The starting design is a 63-residue minibinder of four helices, modelled against a deazaflavin-dependent nitroreductase from Actinomycetes. It lays hydrophobic side chains along a helical stretch of the target, while an acidic loop reaches toward basic residues nearby.

Target sequence: MTTDSLKSRFLQLGRHRAVARAIRATVPLDKAVTRLSGGRVHLVPEALLPQITLTTVGRRSGVARAVPLLYVHDGEDFVVIASNFGQEKHPAWSYNLEANPDAEVLLGTRRIPVHAQRMSEADRKRLWPSITAMWPAYDDYIDWAGDRTIKLYRLTPR

Starting binder sequence: QSAEEILASLSPEDLMKFIIMFRMYLMQNPELLGILADDDDDDDEEDFHFEKILEKFVHMQFP

The two are predicted to dock like this:
Amino acid sequence: MTTDSLKSRFLQLGRHRAVARAIRATVPLDKAVTRLSGGRVHLVPEALLPQITLTTVGRRSGVARAVPLLYVHDGEDFVVIASNFGQEKHPAWSYNLEANPDAEVLLGTRRIPVHAQRMSEADRKRLWPSITAMWPAYDDYIDWAGDRTIKLYRLTPR
Amino acid sequence: QSAEEILASLSPEDLMKFIIMFRMYLMQNPELLGILADDDDDDDEEDFHFEKILEKFVHMQFP
């Protein structure tokens, strides 16, 4: 039994709705831990899952809002998924990016200014296999989200 | 000592154990889970419910 097969089996736990809801409920804790540690401590080790903290400008308040996200690479760009754990509403950060595409990525301790663009359906189809290889629950989030199309955003470093 | 200060003092291993316990606590308490997991977050709202629930749970674990 290989390490990859063991990891894949453990990643299947995220496919349970109760687990996804509990993870969503604890997102504010993830944000606090990352902030207080300056990015040195994450709830999930980066070697297990690729993660960043995305800071967007609140579309109503104008205030910076941070959210922890999984990502995949597309060349030098980060790609993030507006899944909101399969909720029927889009996550607040996706609305924030639509209003102001200038954002910041915290990768470990590195702060990287980025510009966001919504990705095409062709890009989504191309990247989806790597996204679900990373976190299989994204397939379930599509089913749970109903009529909502889960958006992808390309974050280009500046 | 605040809940955030207590949690910041934990080793990464102890913090991971805490998170697992907190998630299990929420799954065993459907009303609390519903408040935190199903909230309306389409605006720049702070969540006072999260802070209250976390504070109580931390002090249950670290009296």
């Amino acid at each position: 039994m290989t390490t990859d097969s063991l990891k894949s089996r453990f990643l299947q736990l995220g496919r349970h709705r109760a687990v996804a809801r509990a993870i969503r409920a604890t997102v504010p804790l993830d944000k606090a831990v990352t902030r207080l540690s300056g990015g040195r401590v994450h709830l999930v080790p980066e070697a297990l899952l690729p993660q960043i903290t995305l800071t967007t400008v609140g579309r109503r308040s104008g205030v910076a809002r941070a959210v922890p996200l999984l990502y995949v690479h597309d060349g030098e760009d980060f790609v993030v998924i507006a899944s909101n754990f399969g909720q029927e509403k889009h996550p607040a950060w996706s609305y924030n990016l639509e209003a102001n595409p200038d954002a910041e990525v915290l990768l470990g301790t590195r702060r990287i200014p980025v510009h966001a663009q919504r990705m095409s359906e062709a890009d989504r189809k191309r990247l989806w296999p790597s996204i679900t290889a990373m976190w299989p629950a994204y397939d379930d989030y599509i089913d749970w989200a109903g009529d909502r199309t889960i958006k992808l955003y390309r974050l280009t470093p500046r | 000592q605040s809940a955030e200060e207590i949690l910041a003092s934990l080793s990464p291993e102890d913090l991971m154990k805490f998170i697992i316990m907190f998630r299990m606590y929420l799954m065993q308490n459907p009303e609390l889970l519903g408040i935190l997991a199903d909230d309306d977050d389409d605006d720049d709202e702070e969540d006072f419910h999260f802070e209250k629930i976390l504070e109580k749970f931390v002090h249950m674990q670290f009296p």

All structures and changes in binding described here come from prediction, not measurement. Each variant is made from, and compared with, the best design so far, called the incumbent. Residues belong to the binder unless marked as the target's.

The first variant, L33A, shortens a helix 3 leucine that rests on target R21 and A22. The resulting binder is predicted to hold the target more loosely than the incumbent. It cannot be placed reliably, but alanine presumably falls short of the surface that leucine covers.

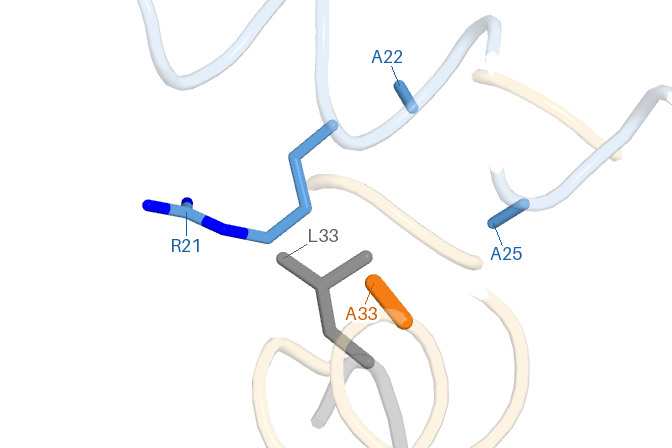
L33A is shown with target R21, A22 and A25, with the old side chain gray, the new one orange and target residues blue. These views use one predicted model apiece and draw its polar contacts as dashes; the discussion ignores those that don't recur across predictions.

L15F enlarges a helix 2 residue touching target V33, and D38L removes a helix 3 carboxylate paired with target R21. Versus the incumbent, this variant is probably much the weaker binder. No dependable pose emerges, and either crowding or the lost charge pair could be responsible.

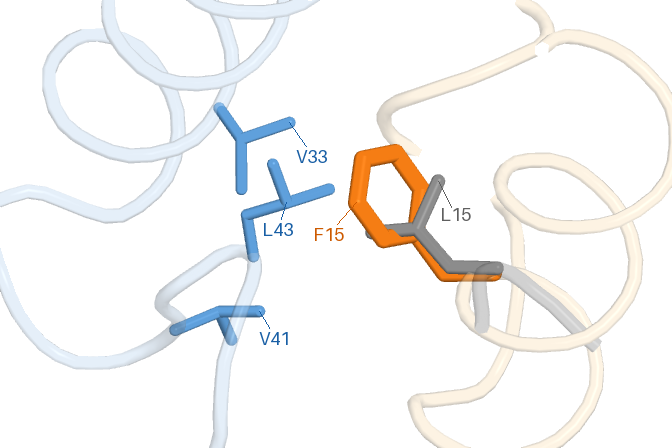
L15F is shown with target V33, V41 and L43.

E4L replaces the helix 1 salt-bridge partner of target R35, while F50V replaces a helix 4 ring lying on target P28 and L29. Together they sharply lower predicted affinity. The binding geometry is uncertain, and the costs of losing a charge and a broad nonpolar surface cannot be separated.

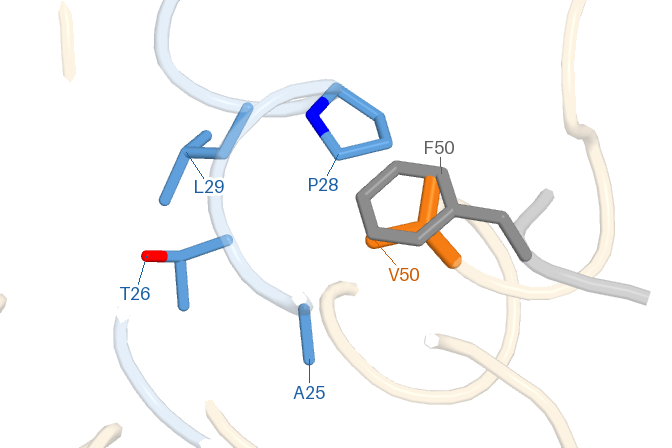
F50V is shown with target A25, T26, P28 and L29.

L36Y puts an aromatic ring where a helix 3 leucine meets target A25. Adding it should make binding far weaker, according to the model. The complex has no convincing arrangement, perhaps because tyrosine is too bulky for such a close approach to the target helix.

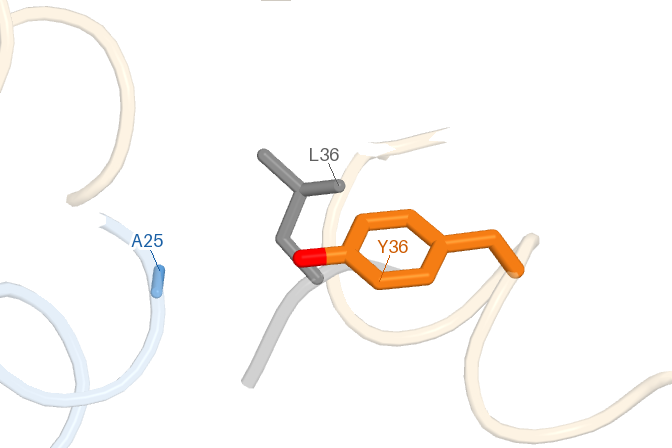
L36Y, superimposed on the incumbent's pose, is shown beside target A25.

D38S trades the aspartate paired with target R21 for a small, neutral side chain. The prediction is a poorer binder than the incumbent. Although its placement is unresolved, this single mutation suggests that the negative charge is useful, consistent with the earlier variant containing D38L.

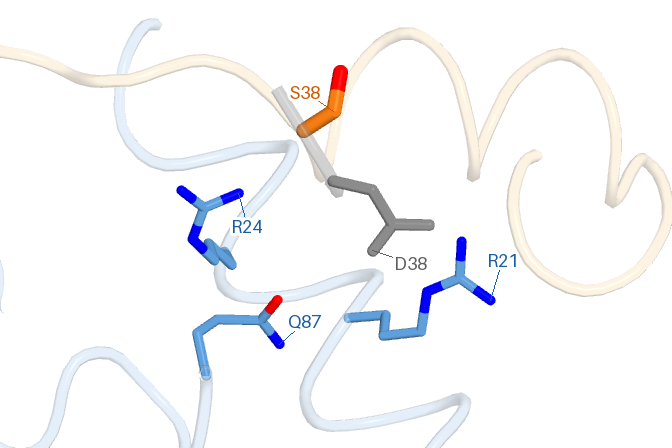
D38S is shown with target R21, R24 and Q87.

L15R and F50H put polar residues at the contacts with target V33 and with target P28 and L29, respectively. The resulting binder is predicted to be about as tight as the incumbent, which is retained. R15 lies against target V41, hydrogen-bonds to the backbone of target H42 and pairs with target E46, while H50 keeps only target P28. Helix 1 gains packing as I19 and M27 lose some, so gains and losses may cancel.

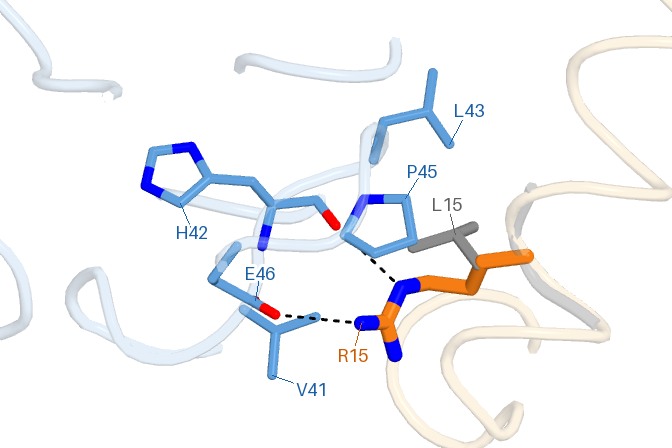
L15R is shown with target V41, H42, L43, P45 and E46, with the old binder superimposed on the new pose.

L26E charges a helix 2 position that grazes target A25 and T26, and D44N neutralizes a loop residue that hydrogen-bonds to target S61 and pairs with target R65. Against the incumbent, this variant is expected to be far weaker. No trustworthy pose is found; a carboxylate near the nonpolar interface and a missing salt bridge are both plausible causes.

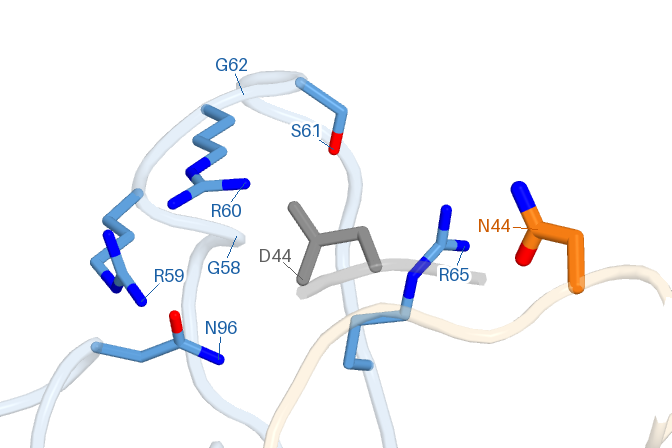
D44N, superimposed on the incumbent's pose, is shown with target residues including R60, S61 and R65.

P12D and M16R both alter helix 2, where the proline has no lasting target contact and the methionine touches target P45. The pair greatly raises predicted affinity and is carried forward in the new incumbent. D12 forms a salt bridge with target R40, R16 hydrogen-bonds to that residue's backbone, and both lean on target V41. Packing also shifts: L7, L15 and I19 gain target L36, V41 and V33, respectively, while F18, F22 and R23 give up contacts. The mutations appear to anchor helix 2 to the target loop, though neither can be credited alone.

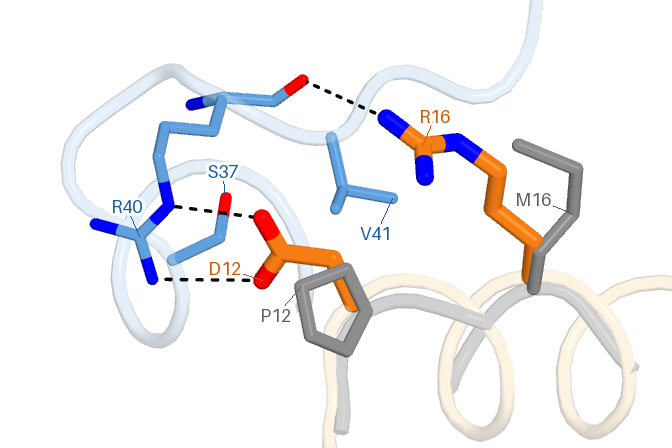
P12D and M16R are shown with target S37, R40 and V41, with the old binder superimposed on the new pose.

G34D replaces a helix 3 glycine that just brushes target R21, and H49K changes a helix 4 residue with no regular target partner. The model indicates a poorer binder than the incumbent. D34 does pair with target R21, but L7, L33 and F50 each lose packing, which may outweigh the new salt bridge.

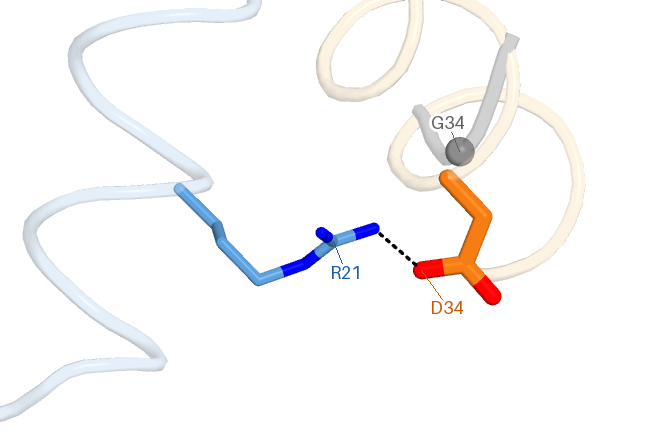
G34D is shown beside target R21.

E46A removes a loop carboxylate that makes no persistent contact with the target. The resulting binder is predicted to be looser than the incumbent. A46 is likewise unengaged, but D42 gains a salt bridge to target R65, while D40 and D47 lose theirs to target K89 and K31. The glutamate may therefore act indirectly, through the loop's shape or overall charge.

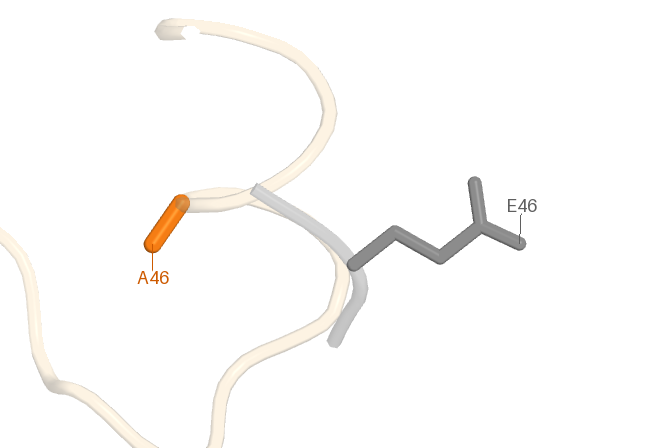
E46A is shown with the old binder superimposed on the new pose and no target residue near enough to draw.

D12E lengthens the acid that meets target R40 and V41, and L15V shortens the leucine lying on target V33 and V41. Versus the incumbent, the variant is computed to be much weaker. It adopts no reliable pose. This patch may be sensitive to side-chain reach, and valine also suits a helix less well than leucine.

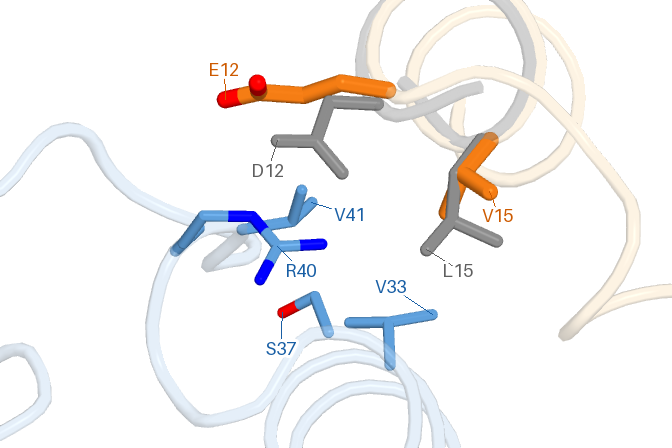
D12E and L15V, superimposed on the incumbent's pose, are shown with target V33, S37, R40 and V41.

D43Y replaces a loop aspartate that touches target G58, hydrogen-bonds to the backbone of target R59 and holds target R65 through both backbone and charge. The mutation lowers predicted affinity. Tyrosine only skims target R59 and A92, suggesting that a large neutral ring cannot sustain this polar network.

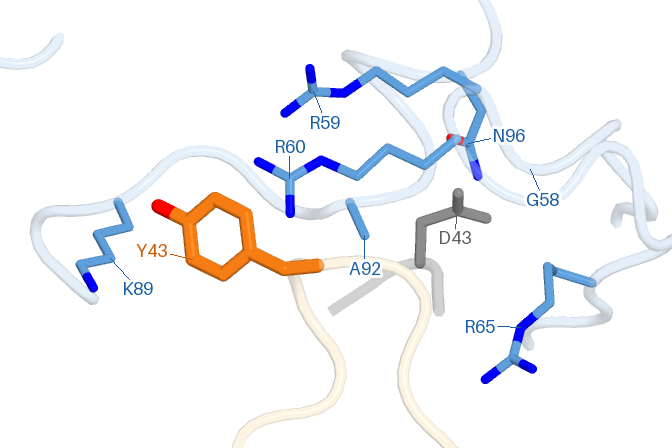
D43Y is shown with target residues including G58, R59, R65 and A92.

D41V changes another loop aspartate, which sits against target A92 and hydrogen-bonds to its backbone. Adding it is expected to make binding far weaker. The valine finds no stable partner, probably because its side chain cannot accept that hydrogen bond.

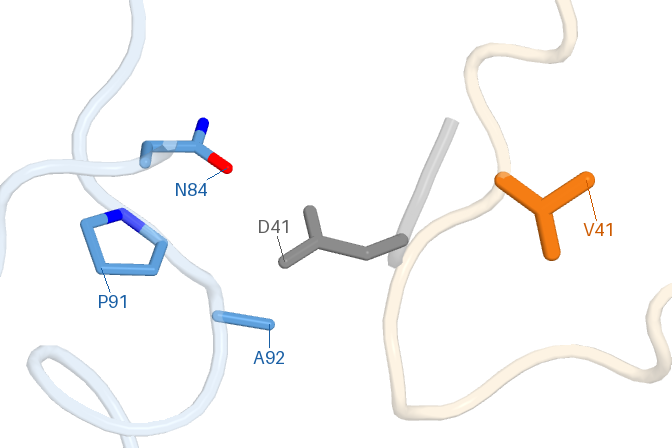
D41V is shown with target N84, P91 and A92.

R23I substitutes a branched hydrocarbon for the helix 2 arginine that now rests on target L43. The prediction is a better binder than the incumbent, and the mutation is kept. I23 touches the same leucine, so the contacts alone do not explain the gain. Isoleucine may provide that packing without the cost of partly burying a charge.

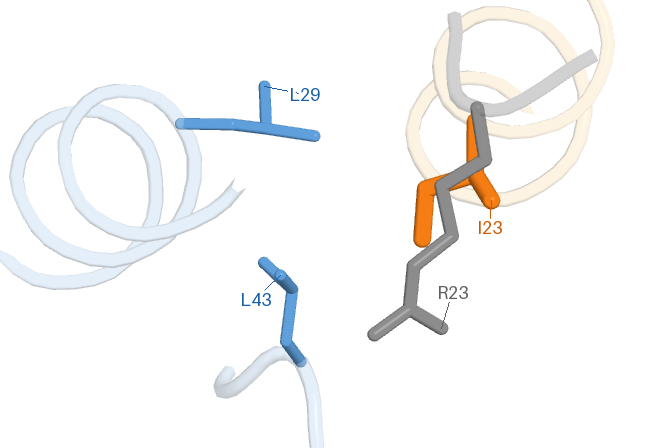
R23I is shown with target L29 and L43.

A37L enlarges a helix 3 alanine that nestles against target R21 and A25 and whose backbone hydrogen-bonds to target R24. The resulting binder is modelled as looser than the incumbent. Leucine touches all three residues, but the hydrogen bond disappears, L33 leaves target A22 and A25, and I23 moves from target L43 to target T26. The extra bulk seems to displace the neighbouring packing.

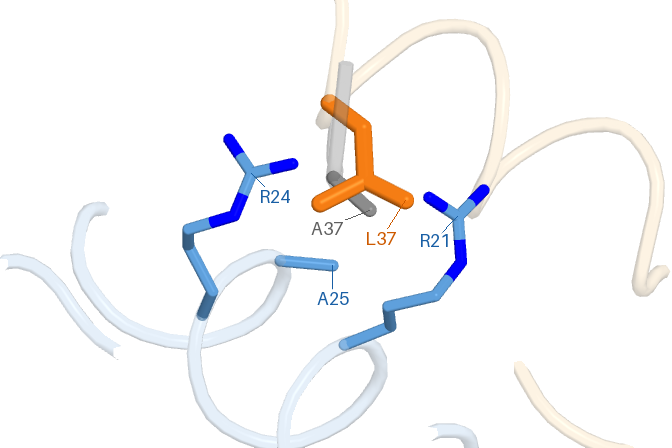
A37L is shown with target R21, R24 and A25.

D47E lengthens the loop residue paired with target K31, and E55D shortens a helix 4 residue with no consistent target contact. Versus the incumbent, this variant is predicted to be far weaker. E47 keeps the salt bridge and D55 remains unengaged, while D44 gains target R65 and D40 loses target K89. These modest shifts do not account for so large a decline.

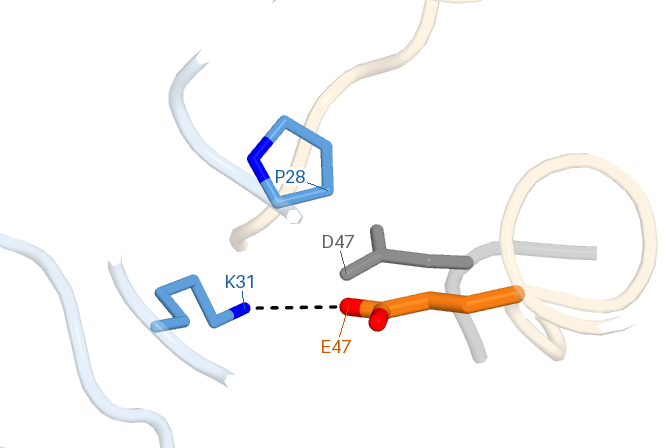
D47E is shown with target P28 and K31.

The best design overall carries P12D, M16R and R23I. Its interface is modelled with confidence, and it is predicted to bind far better than the starting design.

Final binder sequence: QSAEEILASLSDEDLRKFIIMFIMYLMQNPELLGILADDDDDDDEEDFHFEKILEKFVHMQFP

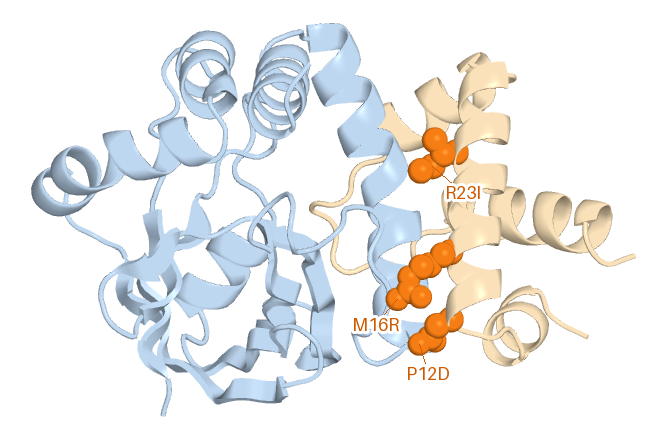
The final complex is shown with the target pale blue, the binder pale orange and the side chains changed by P12D, M16R and R23I as orange spheres.

For this target, the predictions favor a closely fitted hydrophobic centre bordered by charged residues. L7, L15, I19, F22 and I23 cover target L29, V33, L36, V41 and L43, while F50 spans target P28, L29 and A32. Around target A25, size appears decisive, with leucine preferred at binder positions 33 and 36 and alanine at 37. At the border, the favored arrangement has D12 and R16 together on target R40 and V41, and the acids E4, D38, D40 and D47 facing target R35, R21, K89 and K31, respectively.

The predictions argue against shrinking L33, enlarging L36 or A37, keeping arginine at position 23, or neutralizing D38, D41, D43 or E46, even where an acid has no direct partner. They also caution that neither an added salt bridge nor an exchange between aspartate and glutamate should be assumed harmless, although those changes appear here only alongside other mutations.